# Shaping a Minibinder for a DUF4913 Protein

A phenylalanine near the C-terminus marked the binding site of this target, a DUF4913 domain-containing protein from Actinomycetes. It sat where an extended strand met a helical surface, and a 77-residue minibinder spanned both. Every structure described here was computed, and every gain, loss or tie was an estimate rather than a measurement.

Target sequence: MTEQRDAILGPRPQAMALPFPRPGRRVLHAFHELDVALTGTAEQRRALGNPALLARPWDPPTCVDRDLRRELWQWLDEVVNWVNTEYVWDAGAMIPACWPRHPHLVHELAVLADLRRRAATALTSDSLEEWHRYALPAFLDRMAQRTKTYCADNHEPRPVQGRLVRNAEATGNRMANFRSDVATIADPAEPPKSVPQPGGARRSGTARTSLPSLHVVESSRFGAEAGEVVDDE

Starting binder: GDANAARARELKRRLYAAGEYVSLRLGDDGDGRYLYFLAMSPDDPDEWDFFKIYVGDDATVDEIFDFILRVLAAARA

Predicted starting complex, target first:
Amino acid sequence: MTEQRDAILGPRPQAMALPFPRPGRRVLHAFHELDVALTGTAEQRRALGNPALLARPWDPPTCVDRDLRRELWQWLDEVVNWVNTEYVWDAGAMIPACWPRHPHLVHELAVLADLRRRAATALTSDSLEEWHRYALPAFLDRMAQRTKTYCADNHEPRPVQGRLVRNAEATGNRMANFRSDVATIADPAEPPKSVPQPGGARRSGTARTSLPSLHVVESSRFGAEAGEVVDDE
Amino acid sequence: GDANAARARELKRRLYAAGEYVSLRLGDDGDGRYLYFLAMSPDDPDEWDFFKIYVGDDATVDEIFDFILRVLAAARA
Repeated sequence: MTEQRDAILGPRPQAMALPFPRPGRRVLHAFHELDVALTGTAEQRRALGNPALLARPWDPPTCVDRDLRRELWQWLDEVVNWVNTEYVWDAGAMIPACWPRHPHLVHELAVLADLRRRAATALTSDSLEEWHRYALPAFLDRMAQRTKTYCADNHEPRPVQGRLVRNAEATGNRMANFRSDVATIADPAEPPKSVPQPGGARRSGTARTSLPSLHVVESSRFGAEAGEVVDDE
Repeated sequence: GDANAARARELKRRLYAAGEYVSLRLGDDGDGRYLYFLAMSPDDPDEWDFFKIYVGDDATVDEIFDFILRVLAAARA
């Protein structure tokens, strides 16, 4: 097929470098909520609720919505394939096909991908240069140090699994160490005092509007952009 | 309170099923109940629309859902 096509049509144009994979819409939505939490208006932030509970795609366990989690894995797999294609020269530096079975890779890849995503929209080259110079090489070096020669062809069992079991069995010893350490801190000499009883009442005073049932009160359109943080002064 | 949170979850579920990726919460504000709503623009995923919608005490989830779809359609026309 390819040889016959080339004989008929000639060589195809080939890109010298492929673009960084974009996240899907659910992952972009999660990143956008974080941007609004940082830089949005008071009214916009009310759409979010508690910012501490927002999903953070750079920390996959925080992405508890099943569809978001699924889309995150798809995006990270595209990023891994892109890194292996565009940056890895030899097989010893490849991100292994079994990377989802390595929690250290999962944790670090999520951050590596986010750093590259942010660099892609920066208005100067500094963030991308730092990613090329520091983030990617450091990730690949840590990965190589941890995986060594394991998982080159197929996934291999964790070398430390038996030690993890033994470490779990030593929990009682660690708890004893912790109790012993805590006991070095002096106890308060004073007995606790009685806590006063609270009292109070609530009042409700919401007035009803005479406006039509459903209507838009306020609207605006805005873009998600990175920018300098400005003081309220 | 809990009733507003339950309605917001159901609205999100139905909007996701309809292909809309949104942030929304219901809240009371002095003179009524309001929906605070963020939606991704269909023409540019880096652009977003914000809406504050008066909902009142009597609107059902079905009525709110249908209204949100009309607001989105109008914004995209």

The binder's third strand paired with the target's strand from His215 to Phe222, while its first two strands faced the target's helices. Each mutant was built on the baseline, the best design up to that point, and compared with it. All mutations were in the binder.

## 1. F50I, Y54F and D57E

Introducing F50I, Y54F and D57E loosened predicted binding. Binder Phe50 and Tyr54 had both joined the strand pairing, with side chains against target Glu43 and Gln44, and Ser213 and His215, respectively. Binder Asp57 had no consistent partner. The mutant could not be placed reliably, which left the cause unresolved, and the baseline stood.

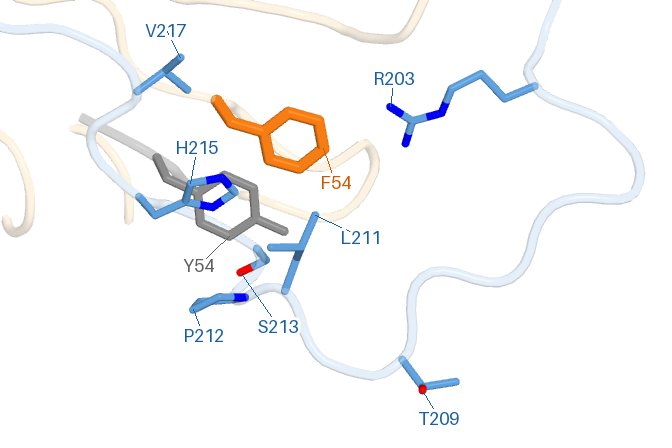
Y54F near target Ser213, His215 and Val217, with the old side chain gray, the new one orange and target residues blue. The close-ups each come from a single predicted structure, whose polar contacts are dashed; the text goes by what most predictions agree on, which may be fewer bonds.

## 2. Y21L

Y21L, in the first strand, compromised predicted affinity. Leucine kept the tyrosine's contacts with target Arg25 and Arg26 and added His29. However, binder Ser23 lost its hydrogen bond to that histidine, and binder Tyr36 and Leu38 left target Ala47. These indirect losses may have outweighed the gains, and the mutation was dropped.

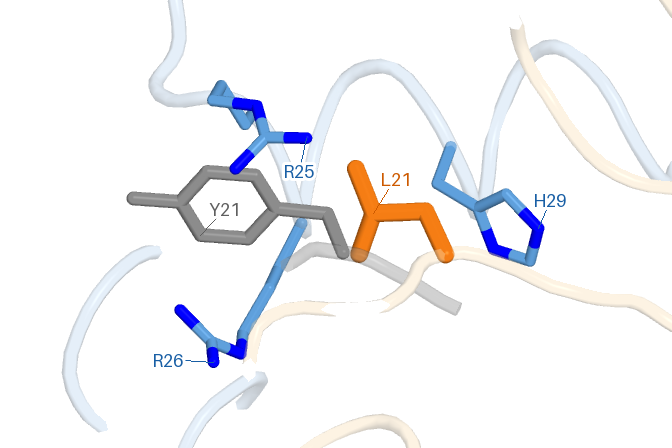
Y21L beside target Arg25, Arg26 and His29.

## 3. L24M and D46Y

According to the model, L24M and D46Y increased binding. In the first strand, Met24 formed a backbone hydrogen bond with target Ala47, which leucine had only grazed. Loop residue Tyr46 gave up the aspartate's salt bridge to target Arg22 but lay against target Leu28 and Thr121, keeping its backbone bond to Ala224. Covering a nonpolar patch can be worth more than an exposed ion pair, although neither mutation was tested alone. This mutant became the baseline.

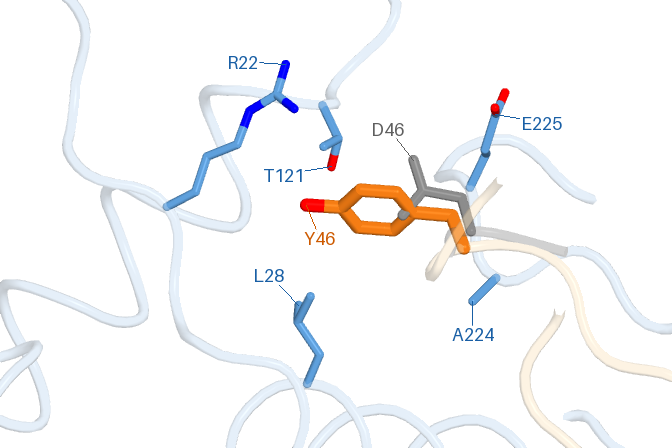
D46Y among target Arg22, Leu28, Thr121 and Ala224.

## 4. W48Y

W48Y, in the third strand, weakened the predicted interface. Tryptophan had rested against target His29 and His32, hydrogen-bonding to the latter. Tyrosine bonded to His29 instead and packed only against His32, so the smaller ring may have filled the space less well. The baseline kept tryptophan.

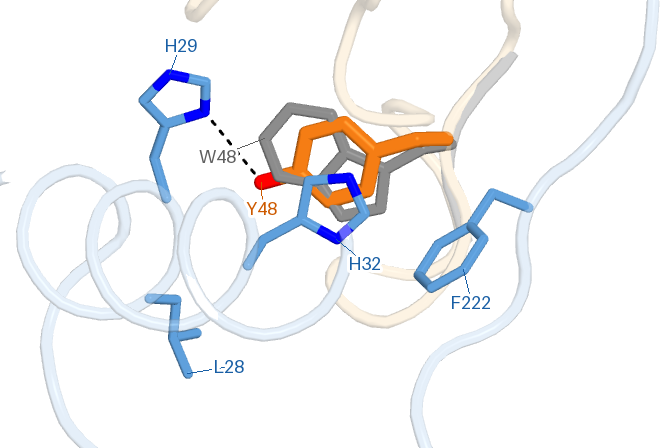
W48Y beside target His29, His32 and Phe222.

## 5. A18L, R25N and S41D

When A18L, R25N and S41D were modeled, the complex was stabilized. In the first strand, binder Arg25 had stretched along target Ala47, Leu48 and Gly49; the shorter asparagine kept Ala47 and hydrogen-bonded to the backbone of target Arg46. Loop residue Asp41, replacing a largely idle serine, made a salt bridge with target Arg221. Helical position 18 made no lasting contact either way. Both charge changes plausibly suited this arginine-rich site, but credit could not be divided. All three mutations entered the baseline.

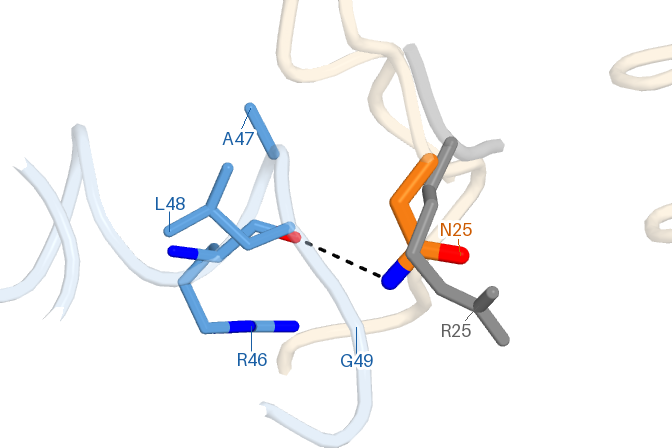
R25N beside target Arg46, Ala47, Leu48 and Gly49.

## 6. W48Y

Introducing W48Y into this baseline tightened predicted binding. Tyrosine again traded the hydrogen bond to target His32 for one to His29, but now packed against both histidines and Phe222, losing the tryptophan's contact with Ala224. The three intervening mutations had perhaps shifted the fit enough to seat the smaller ring, a reminder that a mutation's effect depends on its background. Tyr48 was carried forward.

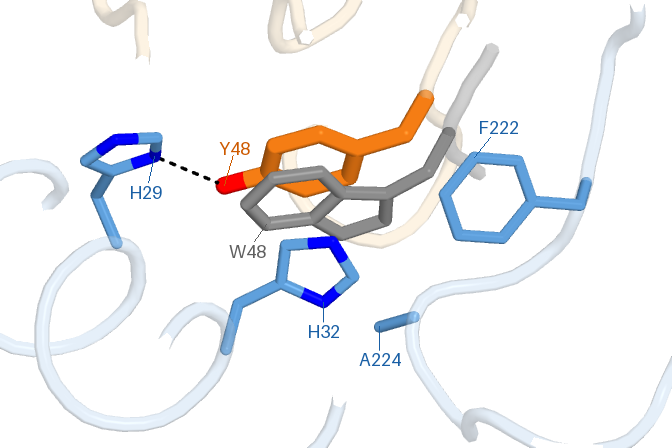
W48Y among target His29, His32, Phe222 and Ala224.

## 7. M40Q

M40Q, in the second strand, compromised predicted affinity. Methionine had lain against target Arg25 and His29. Glutamine hydrogen-bonded to that arginine's side chain and backbone but left the histidine, as did binder Tyr21. An amide must shed water to make such bonds, so they may not have repaid the lost packing. Methionine stayed.

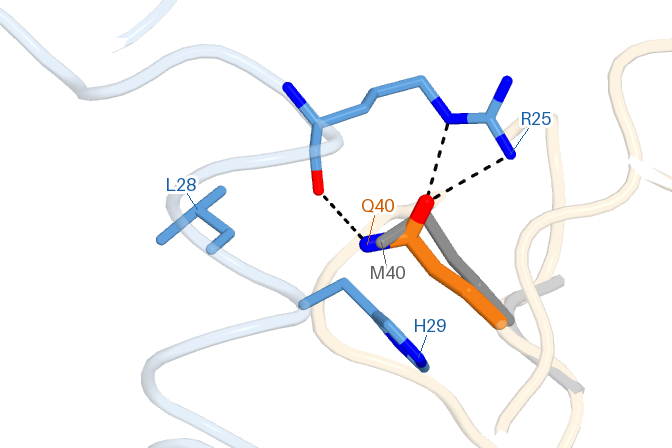
M40Q near target Arg25, Leu28 and His29.

## 8. G27I

According to the model, G27I left binding essentially unaffected. Isoleucine reached from the first strand to target Arg46, where glycine had no regular contact. Touching a flexible, charged side chain apparently added little, and the baseline was unchanged.

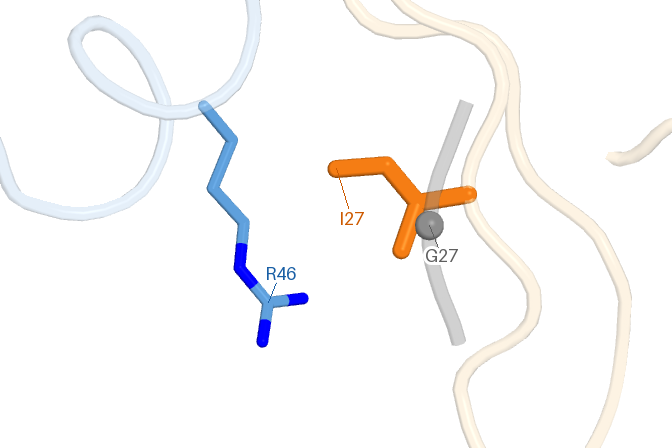
G27I beside target Arg46.

## 9. Y16W, Y21L and E47G

Y16W, Y21L and E47G together weakened the predicted interface. From the first helix, Trp16 kept target Arg26 and added His29, while Leu21 retained the tyrosine's partners. Gly47, in the third strand, forfeited the glutamate's salt bridge to target Arg221 and probably made the strand floppier. Since Y21L had already fared poorly alone, glycine could not be singled out. None was kept.

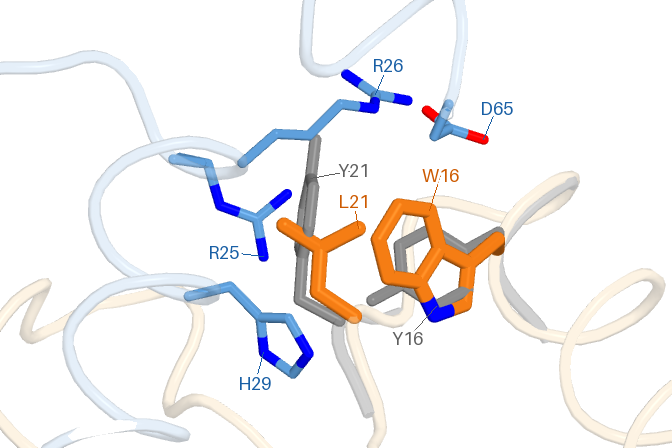
Y21L and Y16W near target Arg25, Arg26 and His29.

## 10. G32E and M40Q

When G32E and M40Q were modeled, the complex was destabilized. Binder loop position 32 stayed clear of the target with either residue. Gln40 again exchanged contact with target His29 for hydrogen bonds to target Arg25, making it the likelier cause, given its effect alone. The baseline stood.

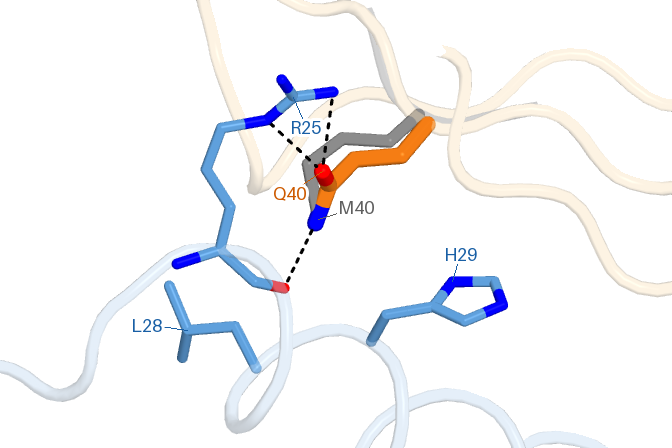
M40Q near target Arg25, Leu28 and His29.

## 11. Y36K, D41S and D58F

Introducing Y36K, D41S and D58F greatly loosened predicted binding. In the second strand, Tyr36 had hydrogen-bonded to target Arg46. Lysine paired with target Glu43 but put positive charge beside that arginine, which also lost its salt bridge to binder Asp29. Ser41 abandoned the salt bridge to target Arg221, and loop residue Phe58 found no partner. Poorer charge matching was a plausible explanation, and all three were discarded.

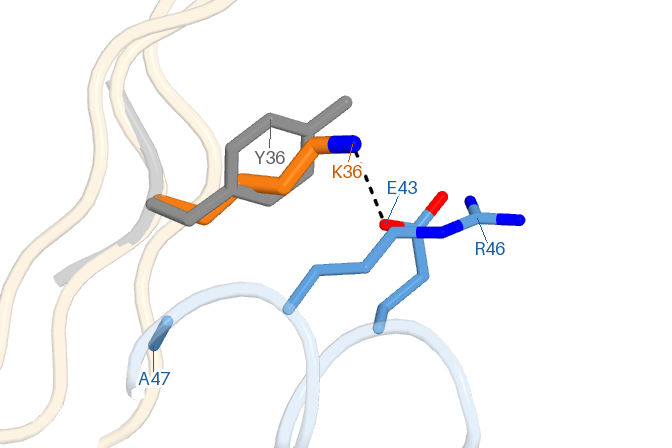
Y36K among target Glu43, Arg46 and Ala47.

## 12. D28N, L38I and Y48F

D28N, L38I and Y48F compromised predicted affinity. In the first strand, Asn28 merely brushed target Arg46, where aspartate had made no consistent contact. In the second, Ile38 lost the leucine's reach to target Val36. Phe48, lacking a hydroxyl, lost both the hydrogen bond and the packing with target His29. Either loss could have mattered, and the baseline was retained.

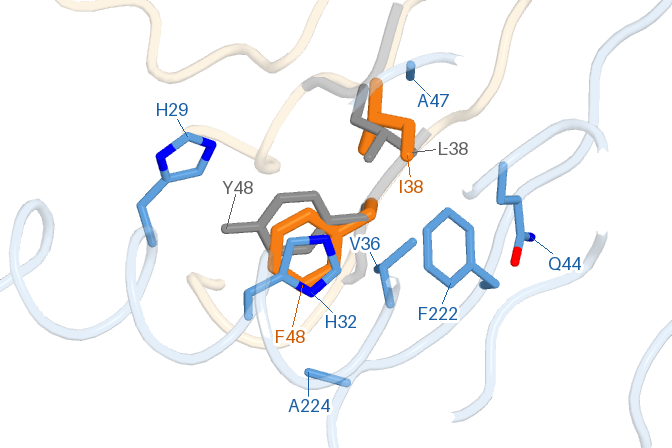
Y48F and L38I near target His29, His32, Val36, Ala47 and Phe222.

## 13. Y21I

According to the model, Y21I left binding about the same. Isoleucine kept target Arg25 and His29 while releasing Arg26, so an aromatic ring seemed dispensable. The local contacts did not explain why leucine, tested on an earlier baseline, had fared worse. Tyrosine stayed.

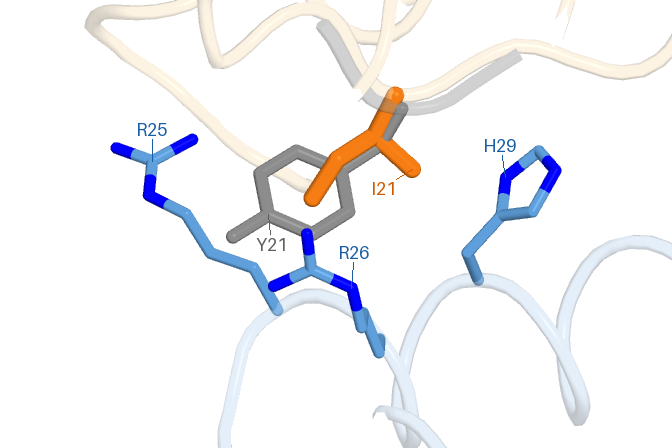
Y21I beside target Arg25, Arg26 and His29.

## 14. D31N, D58R and E63P

D31N, D58R and E63P severely weakened the predicted interface. Neither loop aspartate had held the target, and binder Glu63 only skimmed target Leu214. No dependable complex emerged, so any explanation was tentative: proline may have disturbed the binder's second helix, or the loss of negative charge may have suited the site poorly. The mutant was set aside.

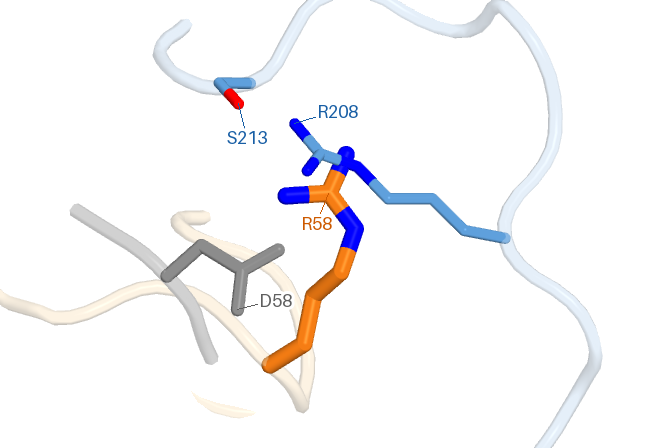
D58R near target Arg208 and Ser213, with the mutant laid onto the earlier design's pose.

## 15. Y21I and A59V

When Y21I and A59V were modeled, the complex was largely unaffected. Ile21 behaved as before. Loop residue Val59 added target Ser213 to the alanine's contact with Leu214, but extra bulk at this edge brought no evident benefit. The baseline stood.

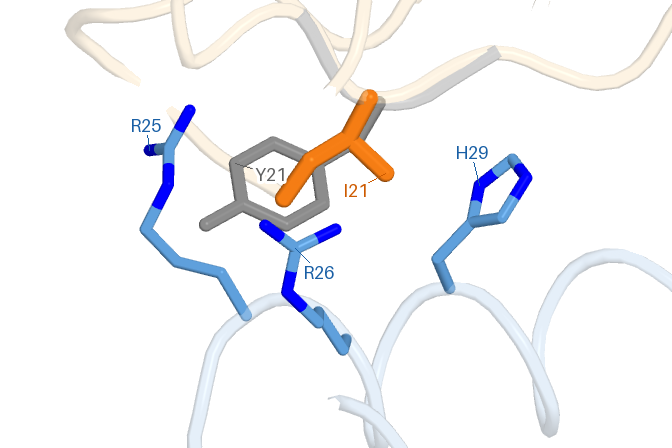
Y21I beside target Arg25, Arg26 and His29.

## What the predictions favored

The best design was mutant 6, carrying A18L, L24M, R25N, S41D, D46Y and W48Y. It was predicted to bind far better than the starting design, with a confidently modeled interface.

Final binder: GDANAARARELKRRLYALGEYVSMNLGDDGDGRYLYFLAMDPDDPYEYDFFKIYVGDDATVDEIFDFILRVLAAARA

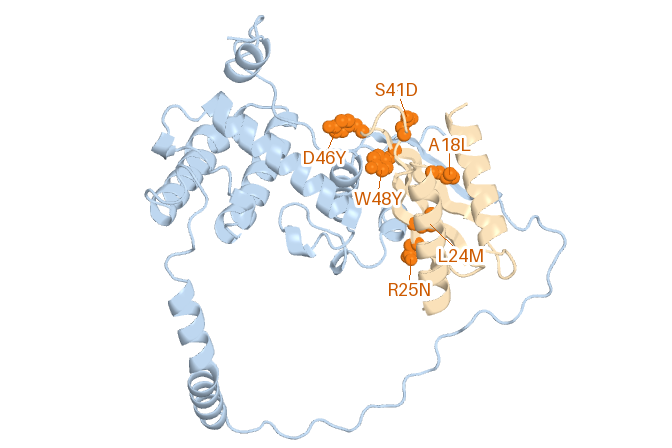
The final complex, with the target pale blue, the binder pale orange and side chains that differ from the start as orange spheres.

The predictions favored a binder that paired its third strand with the target's C-terminal strand, through backbone bonds from binder positions 48, 50, 52 and 54. Nonpolar binder residues Ile53, Val55, Phe67 and Val71 covered target Leu214 and Val216.

At the helical surface, they favored an aromatic hydrogen-bonding residue at binder position 48, facing target His29, His32 and Phe222; the choice between tyrosine and tryptophan depended on the background. Methionine was preferred to glutamine at binder position 40, while position 21 accepted tyrosine or isoleucine. Evidence from grouped mutations also supported binder Met24, Asn25, Tyr36, Leu38 and Tyr46, along with acidic residues at 41 and 47 facing target Arg221.

The predictions argued against leucine at binder position 21 and against giving up contact with target His29. Less certainly, they disfavored positive charge beside target Arg46, removal of the salt bridges to target Arg221, and proline in the binder's second helix.